Designing an antibody against a CYTH domain-containing protein

The target is a CYTH domain-containing protein from unclassified Acidobacteriota, and this sequence may be just one domain of it: MTTSLRAVISAEICAKLKALGYARSNRIRLYGEEYEVVSDPFGKDDGVAVEVTTAKERTPRTLKLPKMILRMVSQSRKAA

The binder is an antibody Fv, whose heavy and light chains start as: VH: QVQLVQSGGGLVQPGGSLRVSCAASGFISDDHPMDWVRQAPGKGFEWVGRSMLVANKYTTEYAASVRGRFTISRHTSEDLLYLELNTVKTEDTAVYFCARQAAESPEDDDDGDQFDIWGQGTMVTVSS VL: DIQMTQSPSSVSASVGDRVIITCRASQGIGKDLAWYQQKPGRAPRLLIYDASTLQSGVPSRFSGRGSGTEFTLTINSLQPEDFATYYCQQSNGIRWTFGGGTKVEIK

The target's site includes a helical stretch from K67 to Q75, neighbouring strands bearing I28, R29, R61 and K64, and a patch around L20 and Y22. Numbering is sequential along each chain; antibody residues are marked heavy or light, and unmarked residues are the target's. All structures and binding outcomes here are computed, and none comes from an experiment.

Does heavy I28H + heavy V54L + light N92D leave binding affinity intact? No, predicted affinity drops, and the starting design stays. Heavy V54 nestles among L20, Y22, I69 and M72, whereas leucine only grazes R29, suggesting that the longer side chain fits this hydrophobic patch poorly. Light D92 also loses the backbone hydrogen bond to R71, and heavy H28 makes no lasting contact.

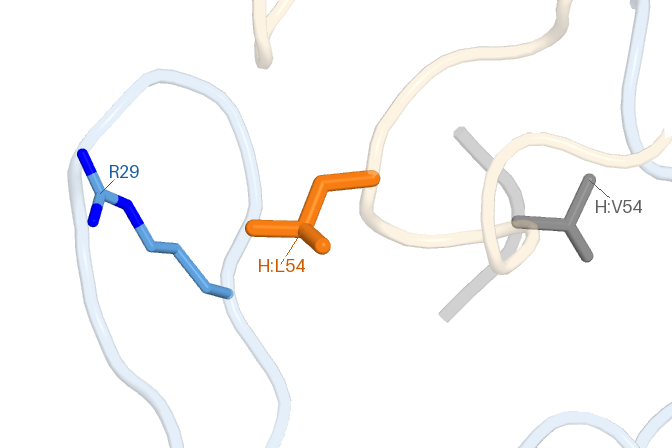
Heavy V54L near R29, with the old binder overlaid on the new pose, the old side chain gray, the new one orange and target residues blue. Only one of the repeated predictions is pictured each time, with dashes for its possible hydrogen bonds; the text counts only contacts that most of the models share.

Could you say whether heavy A55R + heavy D109E is a favourable change? It is predicted to be neutral, and is not kept. In CDR-H2, arginine trades alanine's contacts with Y22 and I28 for a hydrogen bond to N26. In CDR-H3, heavy E109 lies near the like-charged D45. Gains and losses may cancel.

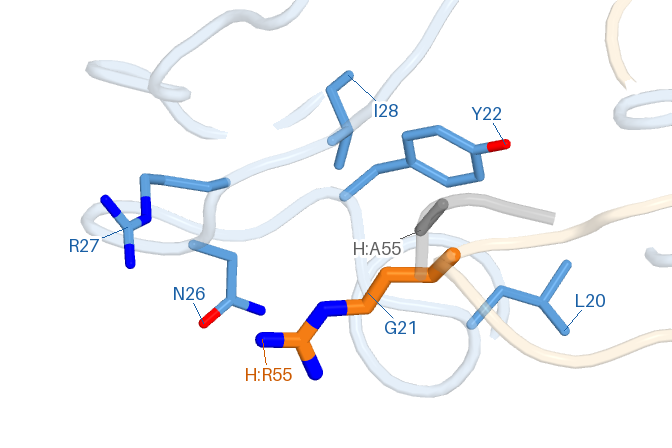
Heavy A55R with G21, Y22, N26 and I28.

What is the expected outcome of heavy V54M + heavy D109R + heavy D113M? Binding is likely impaired relative to the start. Like leucine, heavy M54 leaves the hydrophobic patch for R29. Heavy M113 lies against K67, M68 and R71 but cannot form aspartate's salt bridges, while heavy R109 still only brushes K64.

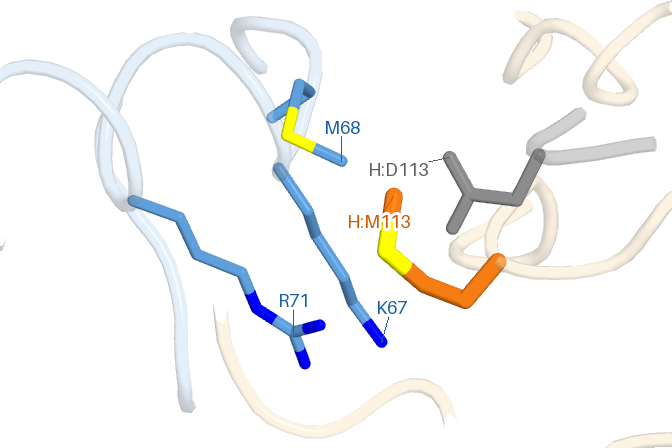
Heavy D113M with K67, M68 and R71.

Is heavy D31E + heavy A55W + light W96E an upgrade? No, it is a predicted downgrade. The original residues pair with R29, sit against Y22 and cover M68, respectively. The new design has no reliable pose, so contacts cannot explain the decline.

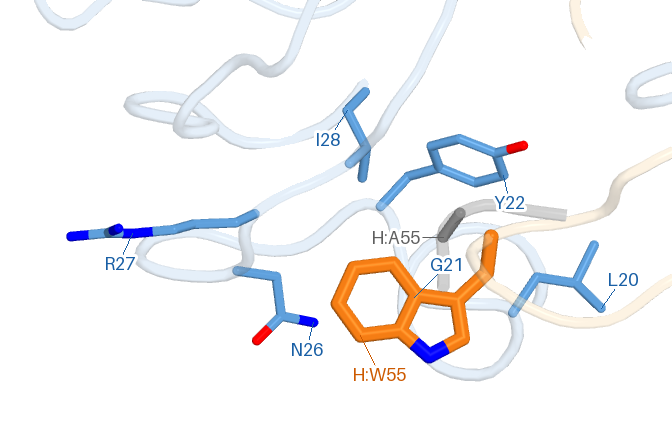
Heavy A55W with L20, G21, Y22 and I28.

How does heavy A55G + heavy A103L look for binding? Very promising: predicted binding improves greatly, making this the best design so far. Heavy G55 keeps the backbone hydrogen bond to Y22 and adds a backbone-to-backbone bond with R29, perhaps because glycine lets the loop settle closer. Heavy position 103 has no stable contact before or after, though an indirect contribution remains possible.

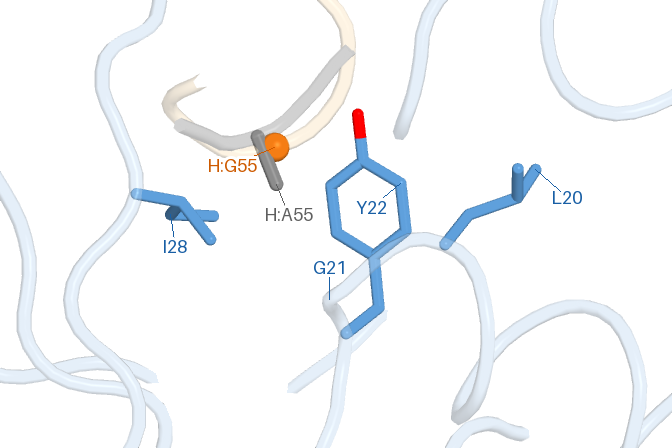
Heavy A55G with L20, G21, Y22 and I28.

Could heavy P106G + light D32F + light N92R weaken the interaction? Unlikely; predicted binding stays similar, and the mutations are dropped. Heavy G106 gives up proline's contact with Y31, light F32 replaces a salt bridge to K67 with packing, and light R92 keeps the backbone bond to R71. A new salt bridge from heavy E104 to K67 may compensate.

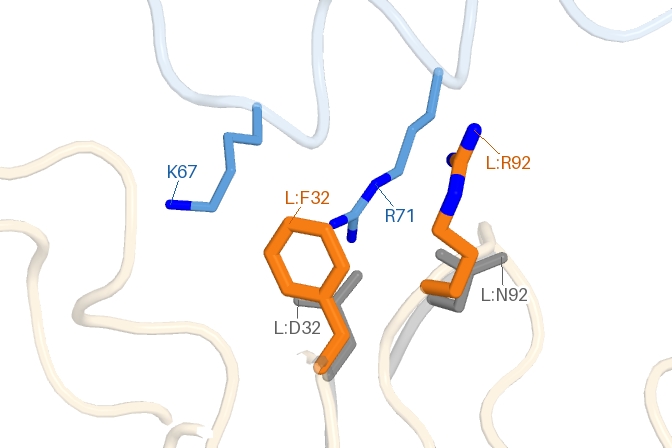
Light D32F + light N92R with K67 and R71.

Does heavy I28S + heavy M52L + heavy G55A preserve affinity? No, predicted affinity falls sharply. Alanine rests on Y22 and I28 but loses glycine's backbone bonds, and neighbouring heavy V54 loses L20 and I69. Heavy L52 moves from M68 to M72, while heavy S28 only skims R29. This strengthens the case for glycine without isolating it.

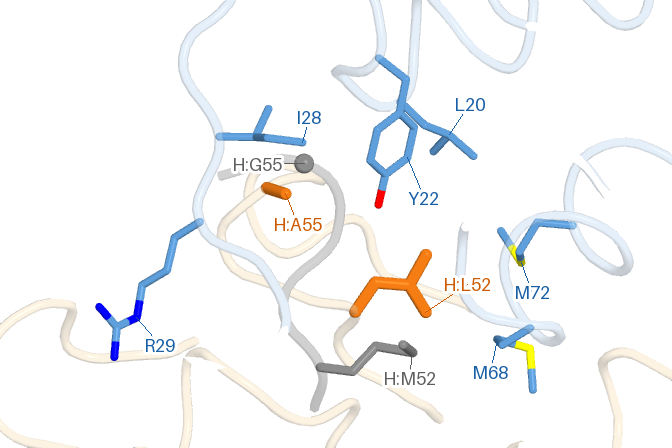
Heavy G55A + heavy M52L with Y22, I28, R29, M68 and M72.

Would you call heavy M52I + light W96T favourable? No, it is predicted to be unfavourable. Isoleucine keeps methionine's contact with M68 and adds M72, but the small threonine no longer reaches M68 as tryptophan does. Heavy G55 also loses its bond to R29.

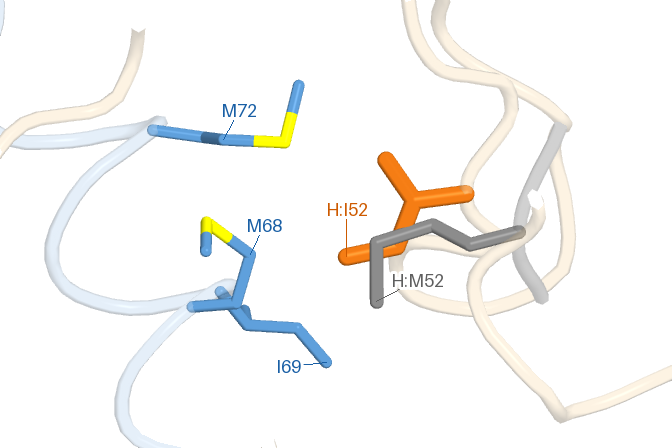
Heavy M52I with M68, I69 and M72.

What should we expect from heavy M52I + light G93S + light I94V? Binding is likely comparable to the best design so far, which stays. Contacts hardly change: heavy I52 lies on M68, light S93 remains peripheral, and light V94 still rests on the helix. Since heavy M52I is tolerated here, losing light W96 is the likelier cause of the previous decline.

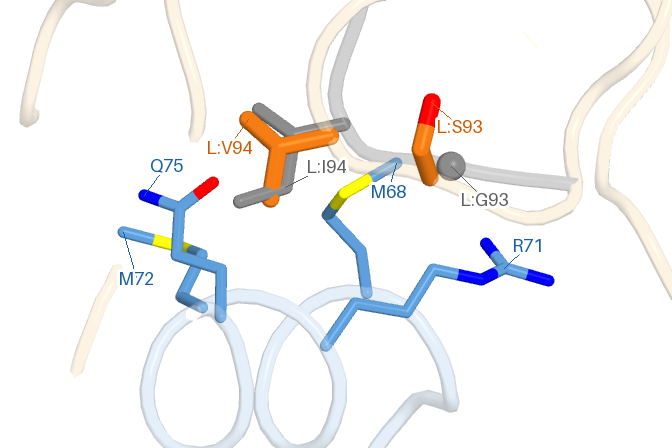
Light I94V + light G93S with M68, R71, M72 and Q75.

Is heavy D31R + heavy G55L + heavy D111G an upgrade? No, the prediction is a large downgrade. Heavy R31 puts a positive charge where aspartate pairs with R29, and that salt bridge disappears. Heavy L55 packs against L20, G21, Y22 and I28 but forfeits glycine's backbone bonds, so extra packing seems a poor substitute. Heavy G111 swaps packing on K67 for a backbone bond.

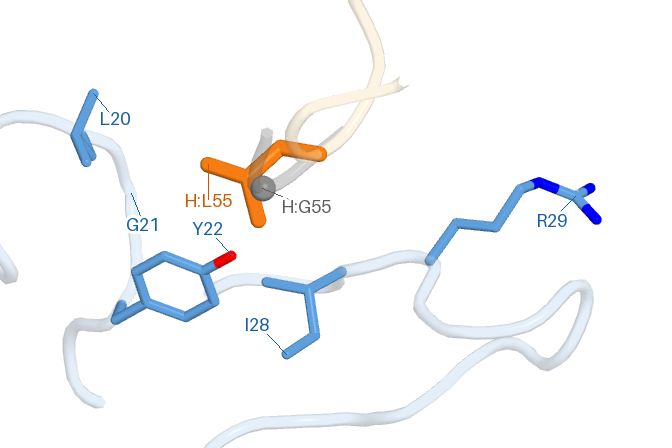
Heavy G55L with L20, G21, Y22, I28 and R29.

How does heavy D111Y + heavy D113Y + light N92D look? Poor; predicted binding deteriorates. Heavy Y111 shifts from K67 to L30, Y31 and P66. Heavy Y113 packs against and hydrogen bonds to K67 and M68, at the cost of salt bridges to K67 and R71. Light D92 gains a salt bridge to R71, but heavy D31 and heavy N56 lose hydrogen bonds, possibly because the bulky rings disturb the fit.

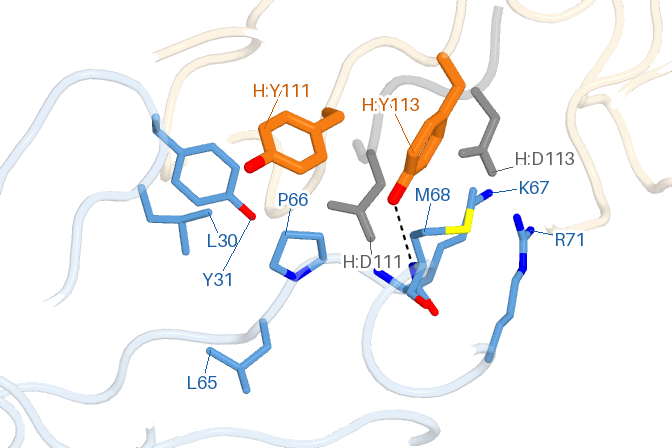
Heavy D113Y + heavy D111Y with L30, Y31, P66, K67, M68 and R71.

Could heavy P106E + light G93N + light I94V weaken the interaction? Unlikely; it is predicted to strengthen it, and this becomes the best design so far. Heavy E106 keeps proline's contact with Y31, reaches L63 and forms a salt bridge with R61. That charge pairing is the most plausible source of the gain, since light N93 stays peripheral and light V94 merely loses Q75.

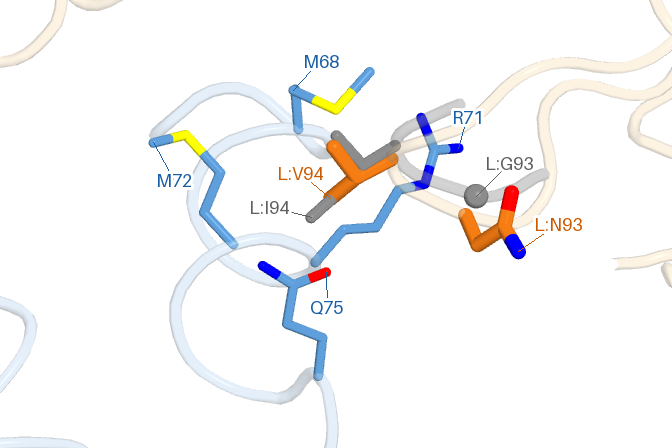
Light I94V + light G93N with M68, R71, M72 and Q75.

Does heavy E106Y + light S91D + light V94Y leave affinity intact? No, predicted affinity drops. Heavy Y106 loses Y31, L63 and the R61 salt bridge, consistent with glutamate mattering there. Light D91 keeps the backbone bond to R71 and light Y94 regains Q75, while heavy D113 loses its pairing with K67.

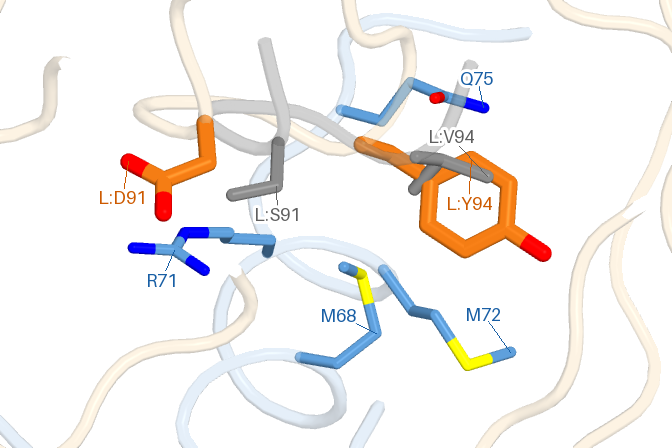
Light V94Y + light S91D with M68, R71, M72 and Q75.

May I ask whether heavy D31W + heavy D111W + light N93K is favourable? It is predicted to be neither favourable nor harmful, and is set aside. The pose shifts, with heavy W31 exchanging the R29 salt bridge for packing on Y31 and G32. Heavy W111 spreads over Y31, P66, M68 and I69, and light K93 reaches Q75. The added packing may only offset what heavy positions 31 and 104 lose.

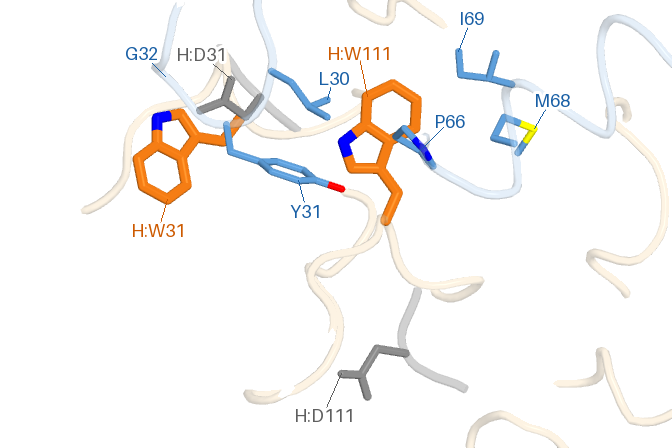
Heavy D111W + heavy D31W with Y31, G32, P66, M68 and I69, the old binder overlaid on the new pose.

What is the expected outcome of heavy N56I + heavy K57F? Binding is likely comparable, so the best design so far stands. Heavy I56 trades asparagine's hydrogen bond to R27 for a backbone bond with L20, and heavy F57 reaches L20, which lysine does not steadily touch. Heavy V54 loses I69, so the loop seems to rearrange without net benefit.

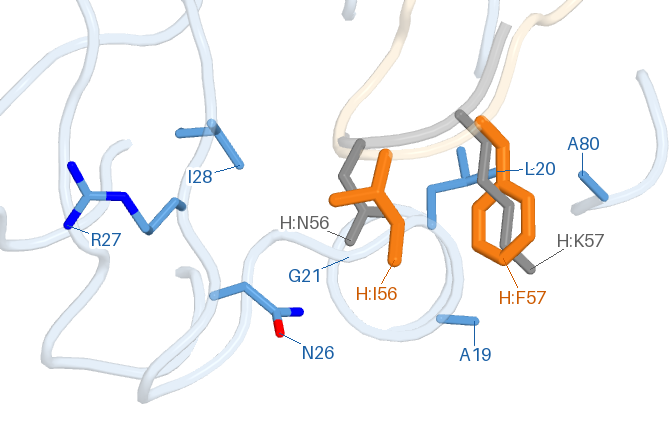
Heavy N56I + heavy K57F with L20, G21, N26 and R27, the old binder overlaid on the new pose.

Is heavy S105D + heavy D109G an upgrade? No, it is more of a sidegrade in predicted binding, and is not kept. Heavy position 105 loses a faint contact with Y31, and heavy G109 gives up a salt bridge to K64 and a backbone bond to K67. Those contacts appear dispensable.

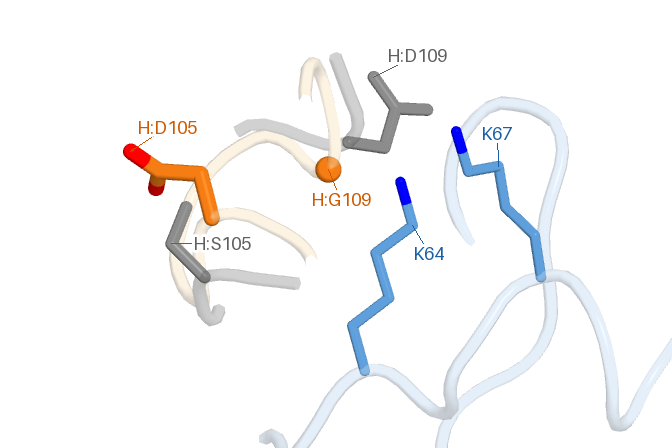
Heavy D109G + heavy S105D with K64 and K67.

How does heavy N56I + heavy D113G + light V94T look? Promising: predicted binding improves, and all are kept. Threonine, shaped like valine but carrying a hydroxyl, preserves the packing on M68, R71 and M72 and adds hydrogen bonds to Q75. Heavy I56 again trades R27 for L20, now also touching G21 and N26. The gain comes despite losing heavy D113's salt bridges and heavy G55's bond to R29, and no single mutation can be credited.

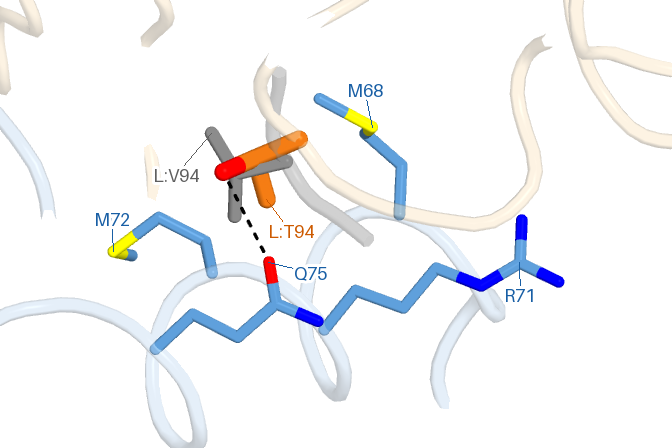
Light V94T with M68, R71, M72 and Q75.

This last design is the best overall, with a confidently modelled interface and far better predicted binding than the start. It carries heavy A55G + heavy N56I + heavy A103L + heavy P106E + heavy D113G + light G93N + light I94T: VH: QVQLVQSGGGLVQPGGSLRVSCAASGFISDDHPMDWVRQAPGKGFEWVGRSMLVGIKYTTEYAASVRGRFTISRHTSEDLLYLELNTVKTEDTAVYFCARQALESEEDDDDGGQFDIWGQGTMVTVSS VL: DIQMTQSPSSVSASVGDRVIITCRASQGIGKDLAWYQQKPGRAPRLLIYDASTLQSGVPSRFSGRGSGTEFTLTINSLQPEDFATYYCQQSNNTRWTFGGGTKVEIK

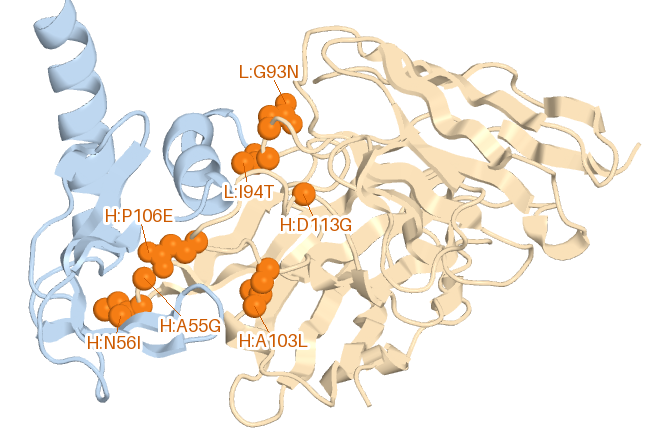
The final complex, with the target pale blue, the binder pale orange and side chains that differ from the start as orange spheres.

What does this target want from a binder? In CDR-H2, the predictions favour compact valine at heavy 54 against L20, Y22, I69 and M72, and glycine at heavy 55 for backbone bonding to Y22. Along the helix, they favour methionine or isoleucine at heavy 52, tryptophan at light 96, and a small polar side chain at light 94 that reaches Q75. Acidic residues suit the target's arginines, with heavy E106 meeting R61, heavy D31 meeting R29 and light D32 meeting R71, while heavy E104 bonds to the backbone of K67 and M68. Not every salt bridge is needed, as heavy 109 and 113 suggest.

Although these mutations only ever appear in combination, the predictions argue against lengthening heavy 54, replacing heavy G55, reversing the charge at heavy 31, removing light W96, or putting a bulky residue at heavy 113.